The target was an RNA-binding protein from Candidatus Moranbacteria.

Target sequence: MRTLKELLPKKNHPRAEALDEKTVFHIAKRIIVEEYGVRGGENIIPVLYRDKKLFLSPRSSLWASEILLQRESLCKRINGTLGTEAVQEIKMSRQ

Starting nanobody (VHH) binder, numbered sequentially along the chain: DVQLVESGGGLVQAGGSLRLSCAASGFISGVLSERWGRQAPGKGREWVSDILGDDGSTYYASSVKGRFTISRDNAKNTLYLQMNNLKPEDTALYYCVKSEGGGRGLATVWGQGTQVTVSS

Predicted starting complex, target first:
Amino acid sequence: MRTLKELLPKKNHPRAEALDEKTVFHIAKRIIVEEYGVRGGENIIPVLYRDKKLFLSPRSSLWASEILLQRESLCKRINGTLGTEAVQEIKMSRQ
Amino acid sequence: DVQLVESGGGLVQAGGSLRLSCAASGFISGVLSERWGRQAPGKGREWVSDILGDDGSTYYASSVKGRFTISRDNAKNTLYLQMNNLKPEDTALYYCVKSEGGGRGLATVWGQGTQVTVSS
Repeated sequence: MRTLKELLPKKNHPRAEALDEKTVFHIAKRIIVEEYGVRGGENIIPVLYRDKKLFLSPRSSLWASEILLQRESLCKRINGTLGTEAVQEIKMSRQ
Repeated sequence: DVQLVESGGGLVQAGGSLRLSCAASGFISGVLSERWGRQAPGKGREWVSDILGDDGSTYYASSVKGRFTISRDNAKNTLYLQMNNLKPEDTALYYCVKSEGGGRGLATVWGQGTQVTVSS
């Protein structure tokens, strides 16, 4: 009794696959380390990626201010590396 | 002086495979990450894959995930890119990049590249 599936049709796979959270976090962290060094990577942590929003958790108010100042540049660089508009907005998370 | 020298490129039919190598001559201390990039004629540089120096984690651009594998042989100080199921759109100059950590003044070393051409 099995079914022949194919049924849960994945018909053709969705066009461009949405990038997964692991990859977006990696590229975001790489861009942060390139811009601010290893200490930047230790103080600005990606914590969630959902609905094309990337949530970053800064470890201090100084780093929070830096993210706020550079949000658009970070989005542009992350998307430029990924080759697609994977991140439309960077938001801060208090964690 | 440190130089990165890529090899293993060539002409291959679509569906074929190649393995690229990137050998470092000289010493680079504190390497934080190693990666492959590529540049097709008339286009900008495109990220292909990263491998992290600390835990060996690997990451891939969506256009190559599942087909390409990055690896490193620490004893030979050599970075590899195994490319399977090659497609014409993979045609490019492939280059390796090594970056050390350390913040401002971060040293980045680029190889000269090896040409990969995939015929349809």

All structures described here, and all effects on binding, were computational estimates rather than measurements.

## Variant 1: S33W

The predicted effect of S33W on affinity was detrimental. In the binder's CDR1, S33 had made no consistent contact with the target, and with tryptophan there the complex could not be modelled reliably. The contacts therefore offered no explanation, and the starting sequence remained the working design.

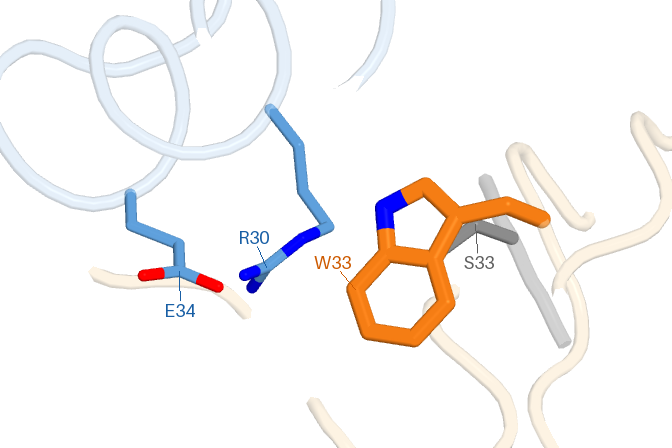
S33W, with the old side chain in gray, the new one in orange and target residues R30 and E34 in blue. Throughout, dashed lines are the polar contacts of just the one model drawn; the description keeps to bonds found in a majority of the models.

## Variant 2: D50Y

Carrying D50Y, the binder was predicted to engage the target much less readily. D50, in CDR2, had formed a salt bridge with target R30 and had both packed against and hydrogen-bonded to target H26. The variant had no dependable binding geometry, plausibly because a bulky, neutral tyrosine could not replace the compact carboxylate.

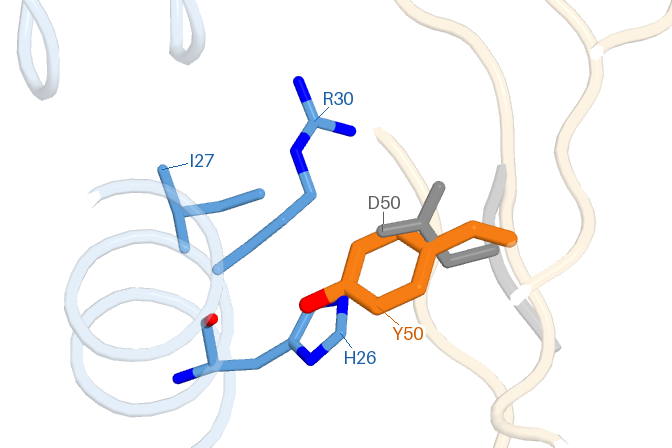
D50Y overlaid on the working design's pose, with target H26, I27 and R30.

## Variant 3: Y59S

The Y59S variant showed far poorer predicted binding. Y59, also in CDR2, had rested against target K22 and H26, whereas the serine variant could not be placed with confidence. Serine probably offered too little surface to replace the aromatic ring.

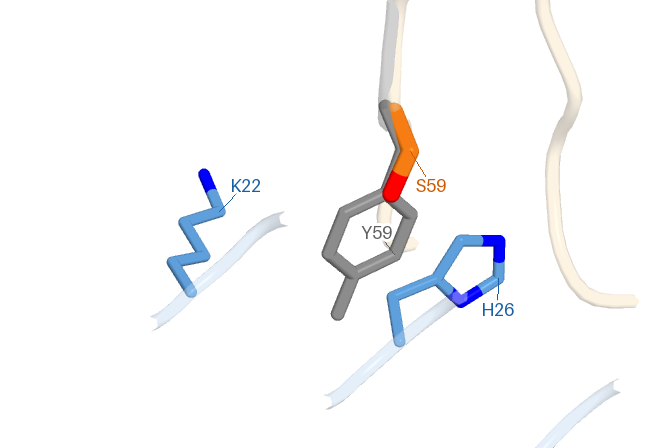
Y59S overlaid on the working design's pose, with target K22 and H26.

## Variant 4: Y59H

The computed effect of Y59H on affinity was strongly detrimental. Although histidine retained an aromatic ring, no reliable complex emerged. Its smaller, more polar ring may have matched target K22 and H26 less well than tyrosine did.

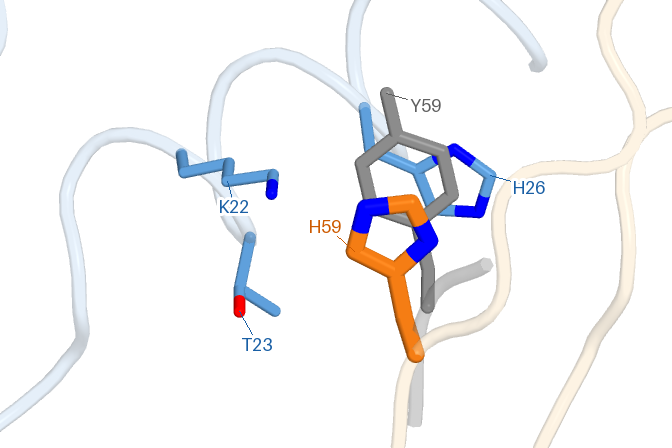
Y59H beside target K22, T23 and H26.

## Variant 5: R35Y

With R35Y, the binder was expected to bind much less readily. R35, in CDR1, had formed a salt bridge with target E34 while lying against the like-charged target R30. The variant's placement was uncertain, but losing the attraction to E34 appeared to outweigh any relief from repulsion.

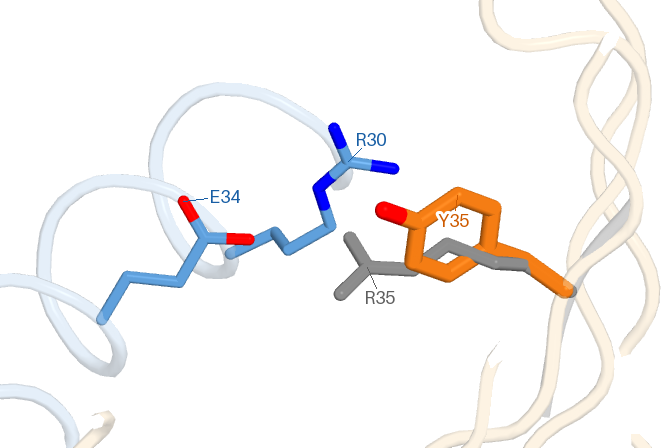
R35Y superimposed on the working design's pose, with target R30 and E34.

## Variant 6: R35K

The R35K variant showed much poorer binding in the predictions. Lysine preserved the positive charge, yet gave no well-defined complex. This suggested that pairing with target E34 and packing against target R30 depended on arginine's reach or its flat guanidinium group.

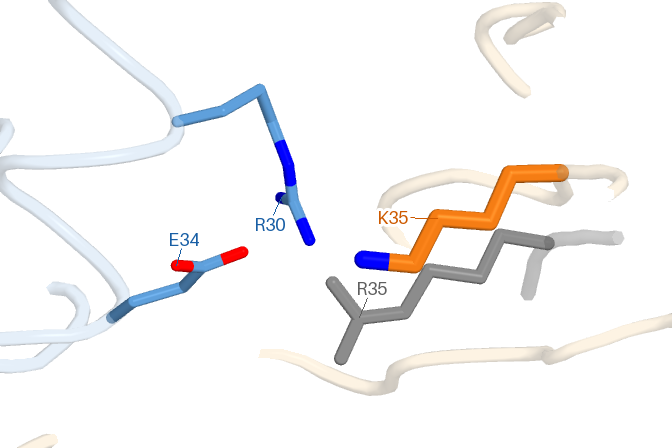
R35K beside target R30 and E34.

## Variant 7: D50H

The effect of D50H on modelled affinity was highly unfavourable. Like tyrosine, histidine put a ring in place of the carboxylate that had engaged target H26 and R30, and it too left the binding geometry unresolved. Both results were consistent with a preference for a small, acidic side chain.

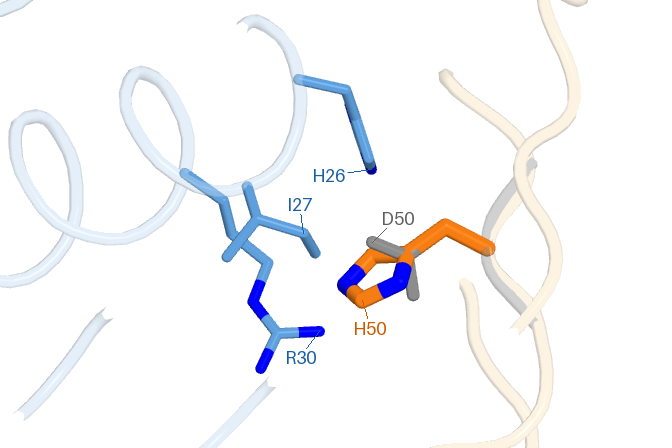
D50H overlaid on the working design's pose, with target H26, I27 and R30.

## Variant 8: Y59N

Bearing Y59N, the binder was predicted to recognize the target far less readily. No trustworthy arrangement replaced the tyrosine's packing against target K22 and H26. Asparagine can form hydrogen bonds, but presumably lacked the necessary breadth.

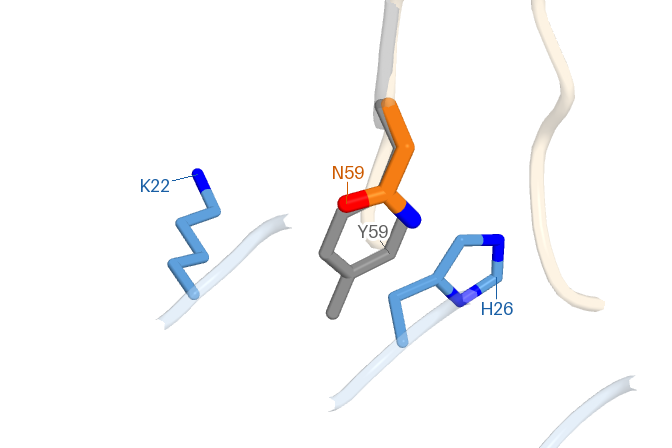
Y59N superimposed on the working design's pose, with target K22 and H26.

## Variant 9: Y59L

The Y59L variant showed markedly poorer computed binding. Leucine supplied a nonpolar side chain where tyrosine had met target K22 and H26, but the complex was poorly defined. Hydrophobicity alone seemed insufficient at this position.

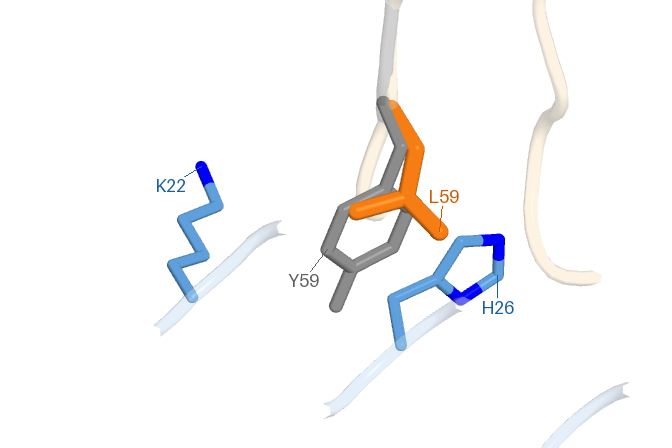
Y59L overlaid on the working design's pose, with target K22 and H26.

## Variant 10: T58N

For T58N, the predicted effect on affinity was severely detrimental. T58, in CDR2, had only grazed target K22, and the variant could not be positioned reliably. So slight a contact did not explain the loss, although the branched threonine may have helped to orient the neighbouring binder residue Y59.

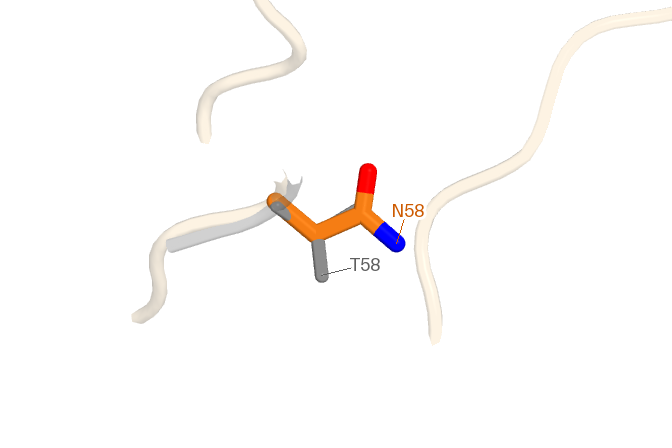
T58N overlaid on the working design's pose, with no target residue close enough to draw.

## Variant 11: Y59W

With Y59W, the modelled binder associated with the target much less readily. Tryptophan offered ample aromatic surface, yet yielded no convincing complex. Packing against target K22 and H26 thus appeared to depend on tyrosine's particular shape, and perhaps its hydroxyl group.

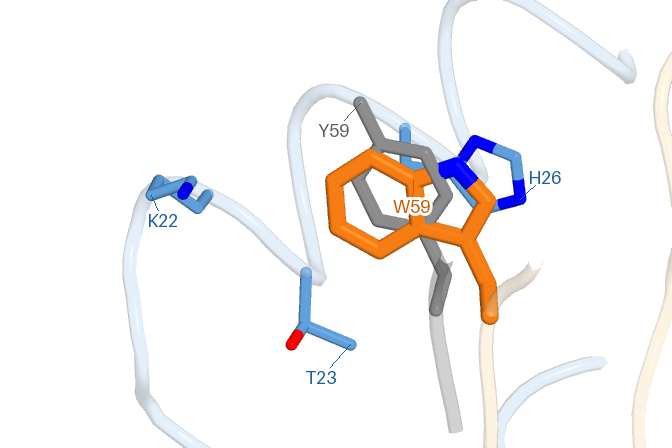
Y59W beside target K22, T23 and H26.

## Variant 12: Y59R

The Y59R variant showed far weaker predicted binding. Arginine removed the ring that had lain against target K22 and H26, and the binder's orientation became uncertain. Repulsion from K22 may have contributed, but loss of the tyrosine's fit was the simpler inference, since neutral replacements had also fared badly.

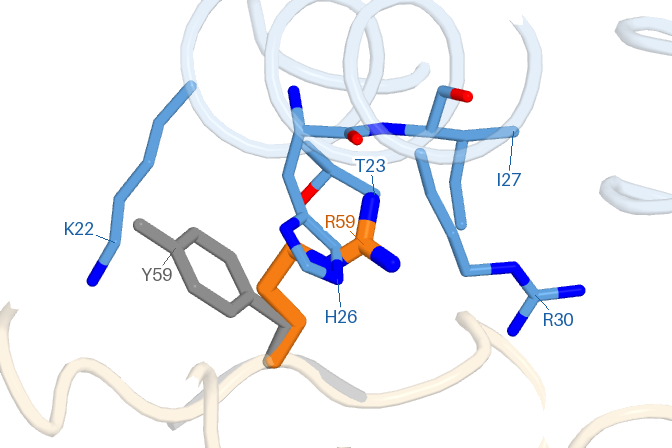
Y59R superimposed on the working design's pose, with target K22, T23, H26, I27 and R30.

## Variant 13: L52F

The estimated effect of L52F on affinity was strongly adverse. L52, in CDR2, had packed against target H26, and no secure placement was found with phenylalanine. The larger ring may have crowded a site shared with binder D50 and Y59. The working design was still the starting sequence.

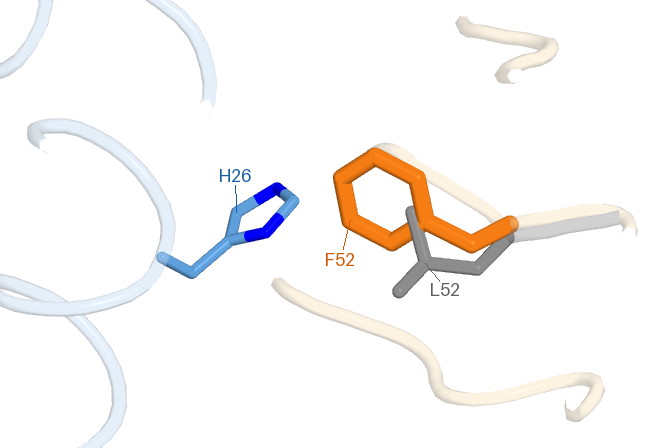
L52F overlaid on the working design's pose, with target H26.

## Variant 14: G101D

Carrying G101D, the binder was predicted to bind the target more readily. G101, in CDR3, had only brushed target V38, whereas aspartate packed against it. Because valine offers no charged partner, the gain may have come from added contact surface or a less flexible loop. This variant became the working design.

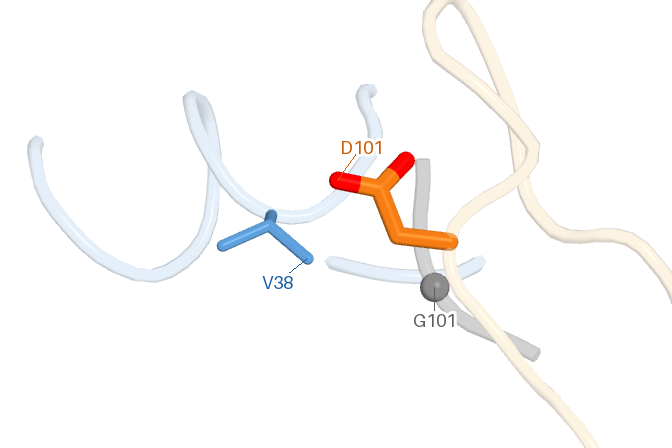
G101D beside target V38.

## Variant 15: S33W

The S33W variant, now built on G101D, showed better predicted binding. Where serine had made no lasting contact, tryptophan packed against target R30, V33 and E34, its broad ring being suited to valine and to the aliphatic portions of the charged residues. In this model, binder D50 lost its salt bridge to target R30, and binder R35 lost both its packing and its like-charge proximity to that residue.

The same change had been unfavourable in the starting sequence, so its benefit appeared to depend on D101, which perhaps steadied the complex. S33W was retained in the working design.

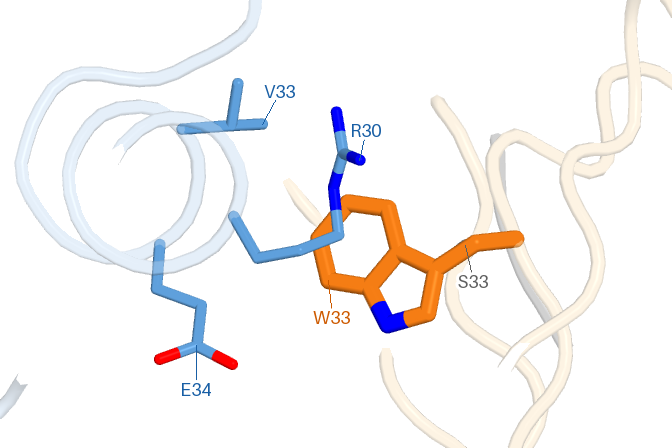
S33W beside target R30, V33 and E34.

## Variant 16: G102R

The computed effect of G102R on affinity was beneficial. Neither glycine nor arginine at this CDR3 position touched the target consistently, so direct contacts did not account for the gain. An influence on loop conformation or overall charge was possible. The working design became S33W/G101D/G102R.

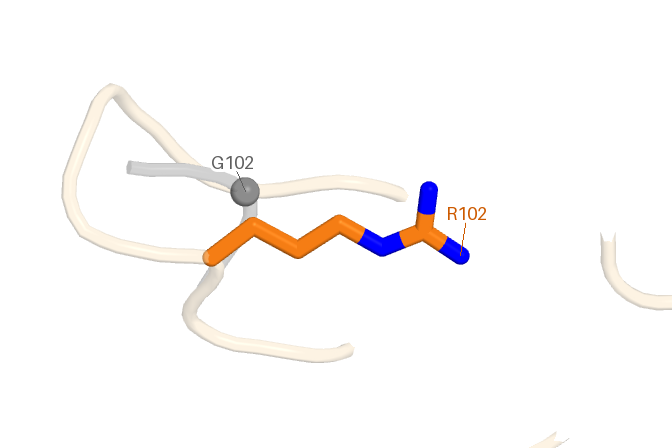
G102R, with no target residue close enough to draw.

## Variant 17: R35Y

With R35Y added to the working design, the binder was expected to bind far less readily. In the working design's model, R35 again lay against target R30 and formed a salt bridge with target E34. Tyrosine kept the packing and removed the like-charge pairing, but lost the salt bridge, supporting the inference that this bridge was arginine's main contribution. The change was not retained.

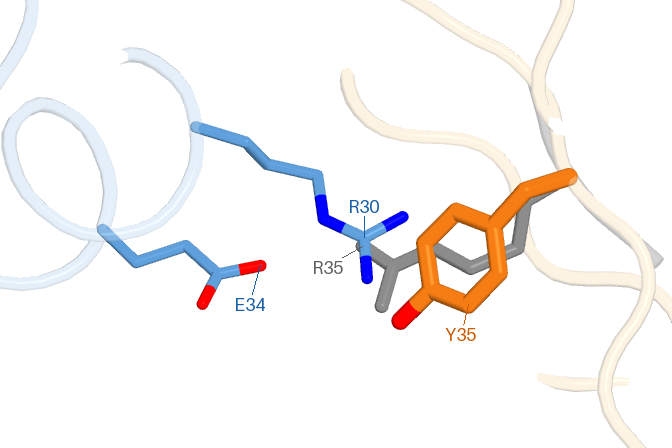
R35Y beside target R30 and E34.

## The final design and the target's preferences

The best design overall was S33W/G101D/G102R. Its predicted binding was far better than that of the starting nanobody, and its interface was modelled with moderate confidence.

Final sequence: DVQLVESGGGLVQAGGSLRLSCAASGFISGVLWERWGRQAPGKGREWVSDILGDDGSTYYASSVKGRFTISRDNAKNTLYLQMNNLKPEDTALYYCVKSEDRGRGLATVWGQGTQVTVSS

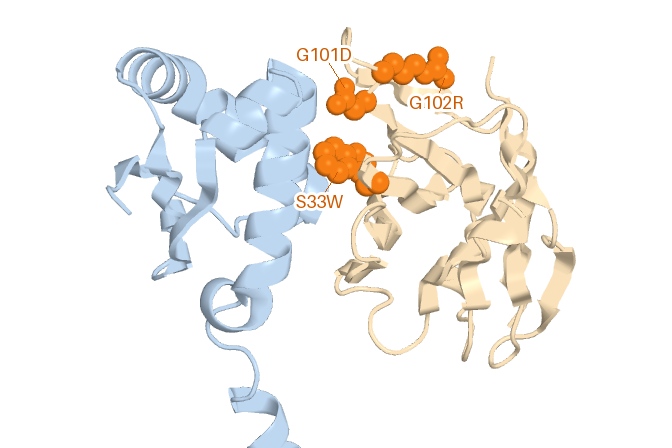
The whole final complex, with the target in pale blue, the binder in pale orange and the side chains changed by S33W/G101D/G102R as orange spheres.

The predictions favoured a binder that covered a helical surface of the target with close packing and complementary charges. Binder D50 engaged target H26 and, in the final model, again formed a salt bridge with target R30, while binder R35 paired with target E34. Binder L52 lay against target H26, and binder Y59 against target K22, T23 and H26. Further packing came from positions that were never varied: framework W47 on target T23, I27 and T81, CDR1 L32 on target V38, and CDR3 L106 on target V33 and E34.

Around this core, the models preferred aspartate to glycine at binder position 101, against target V38. With that in place they favoured tryptophan at 33, against target R30 and V33, and then arginine at 102, for reasons the contacts did not reveal. They disfavoured rings at 50 and 52, lysine or tyrosine at 35, asparagine at 58 and every replacement tried at 59. Chemical similarity was thus a poor guide within the core, where the predictions favoured keeping arginine at 35, a short acid at 50, leucine at 52, threonine at 58 and tyrosine at 59.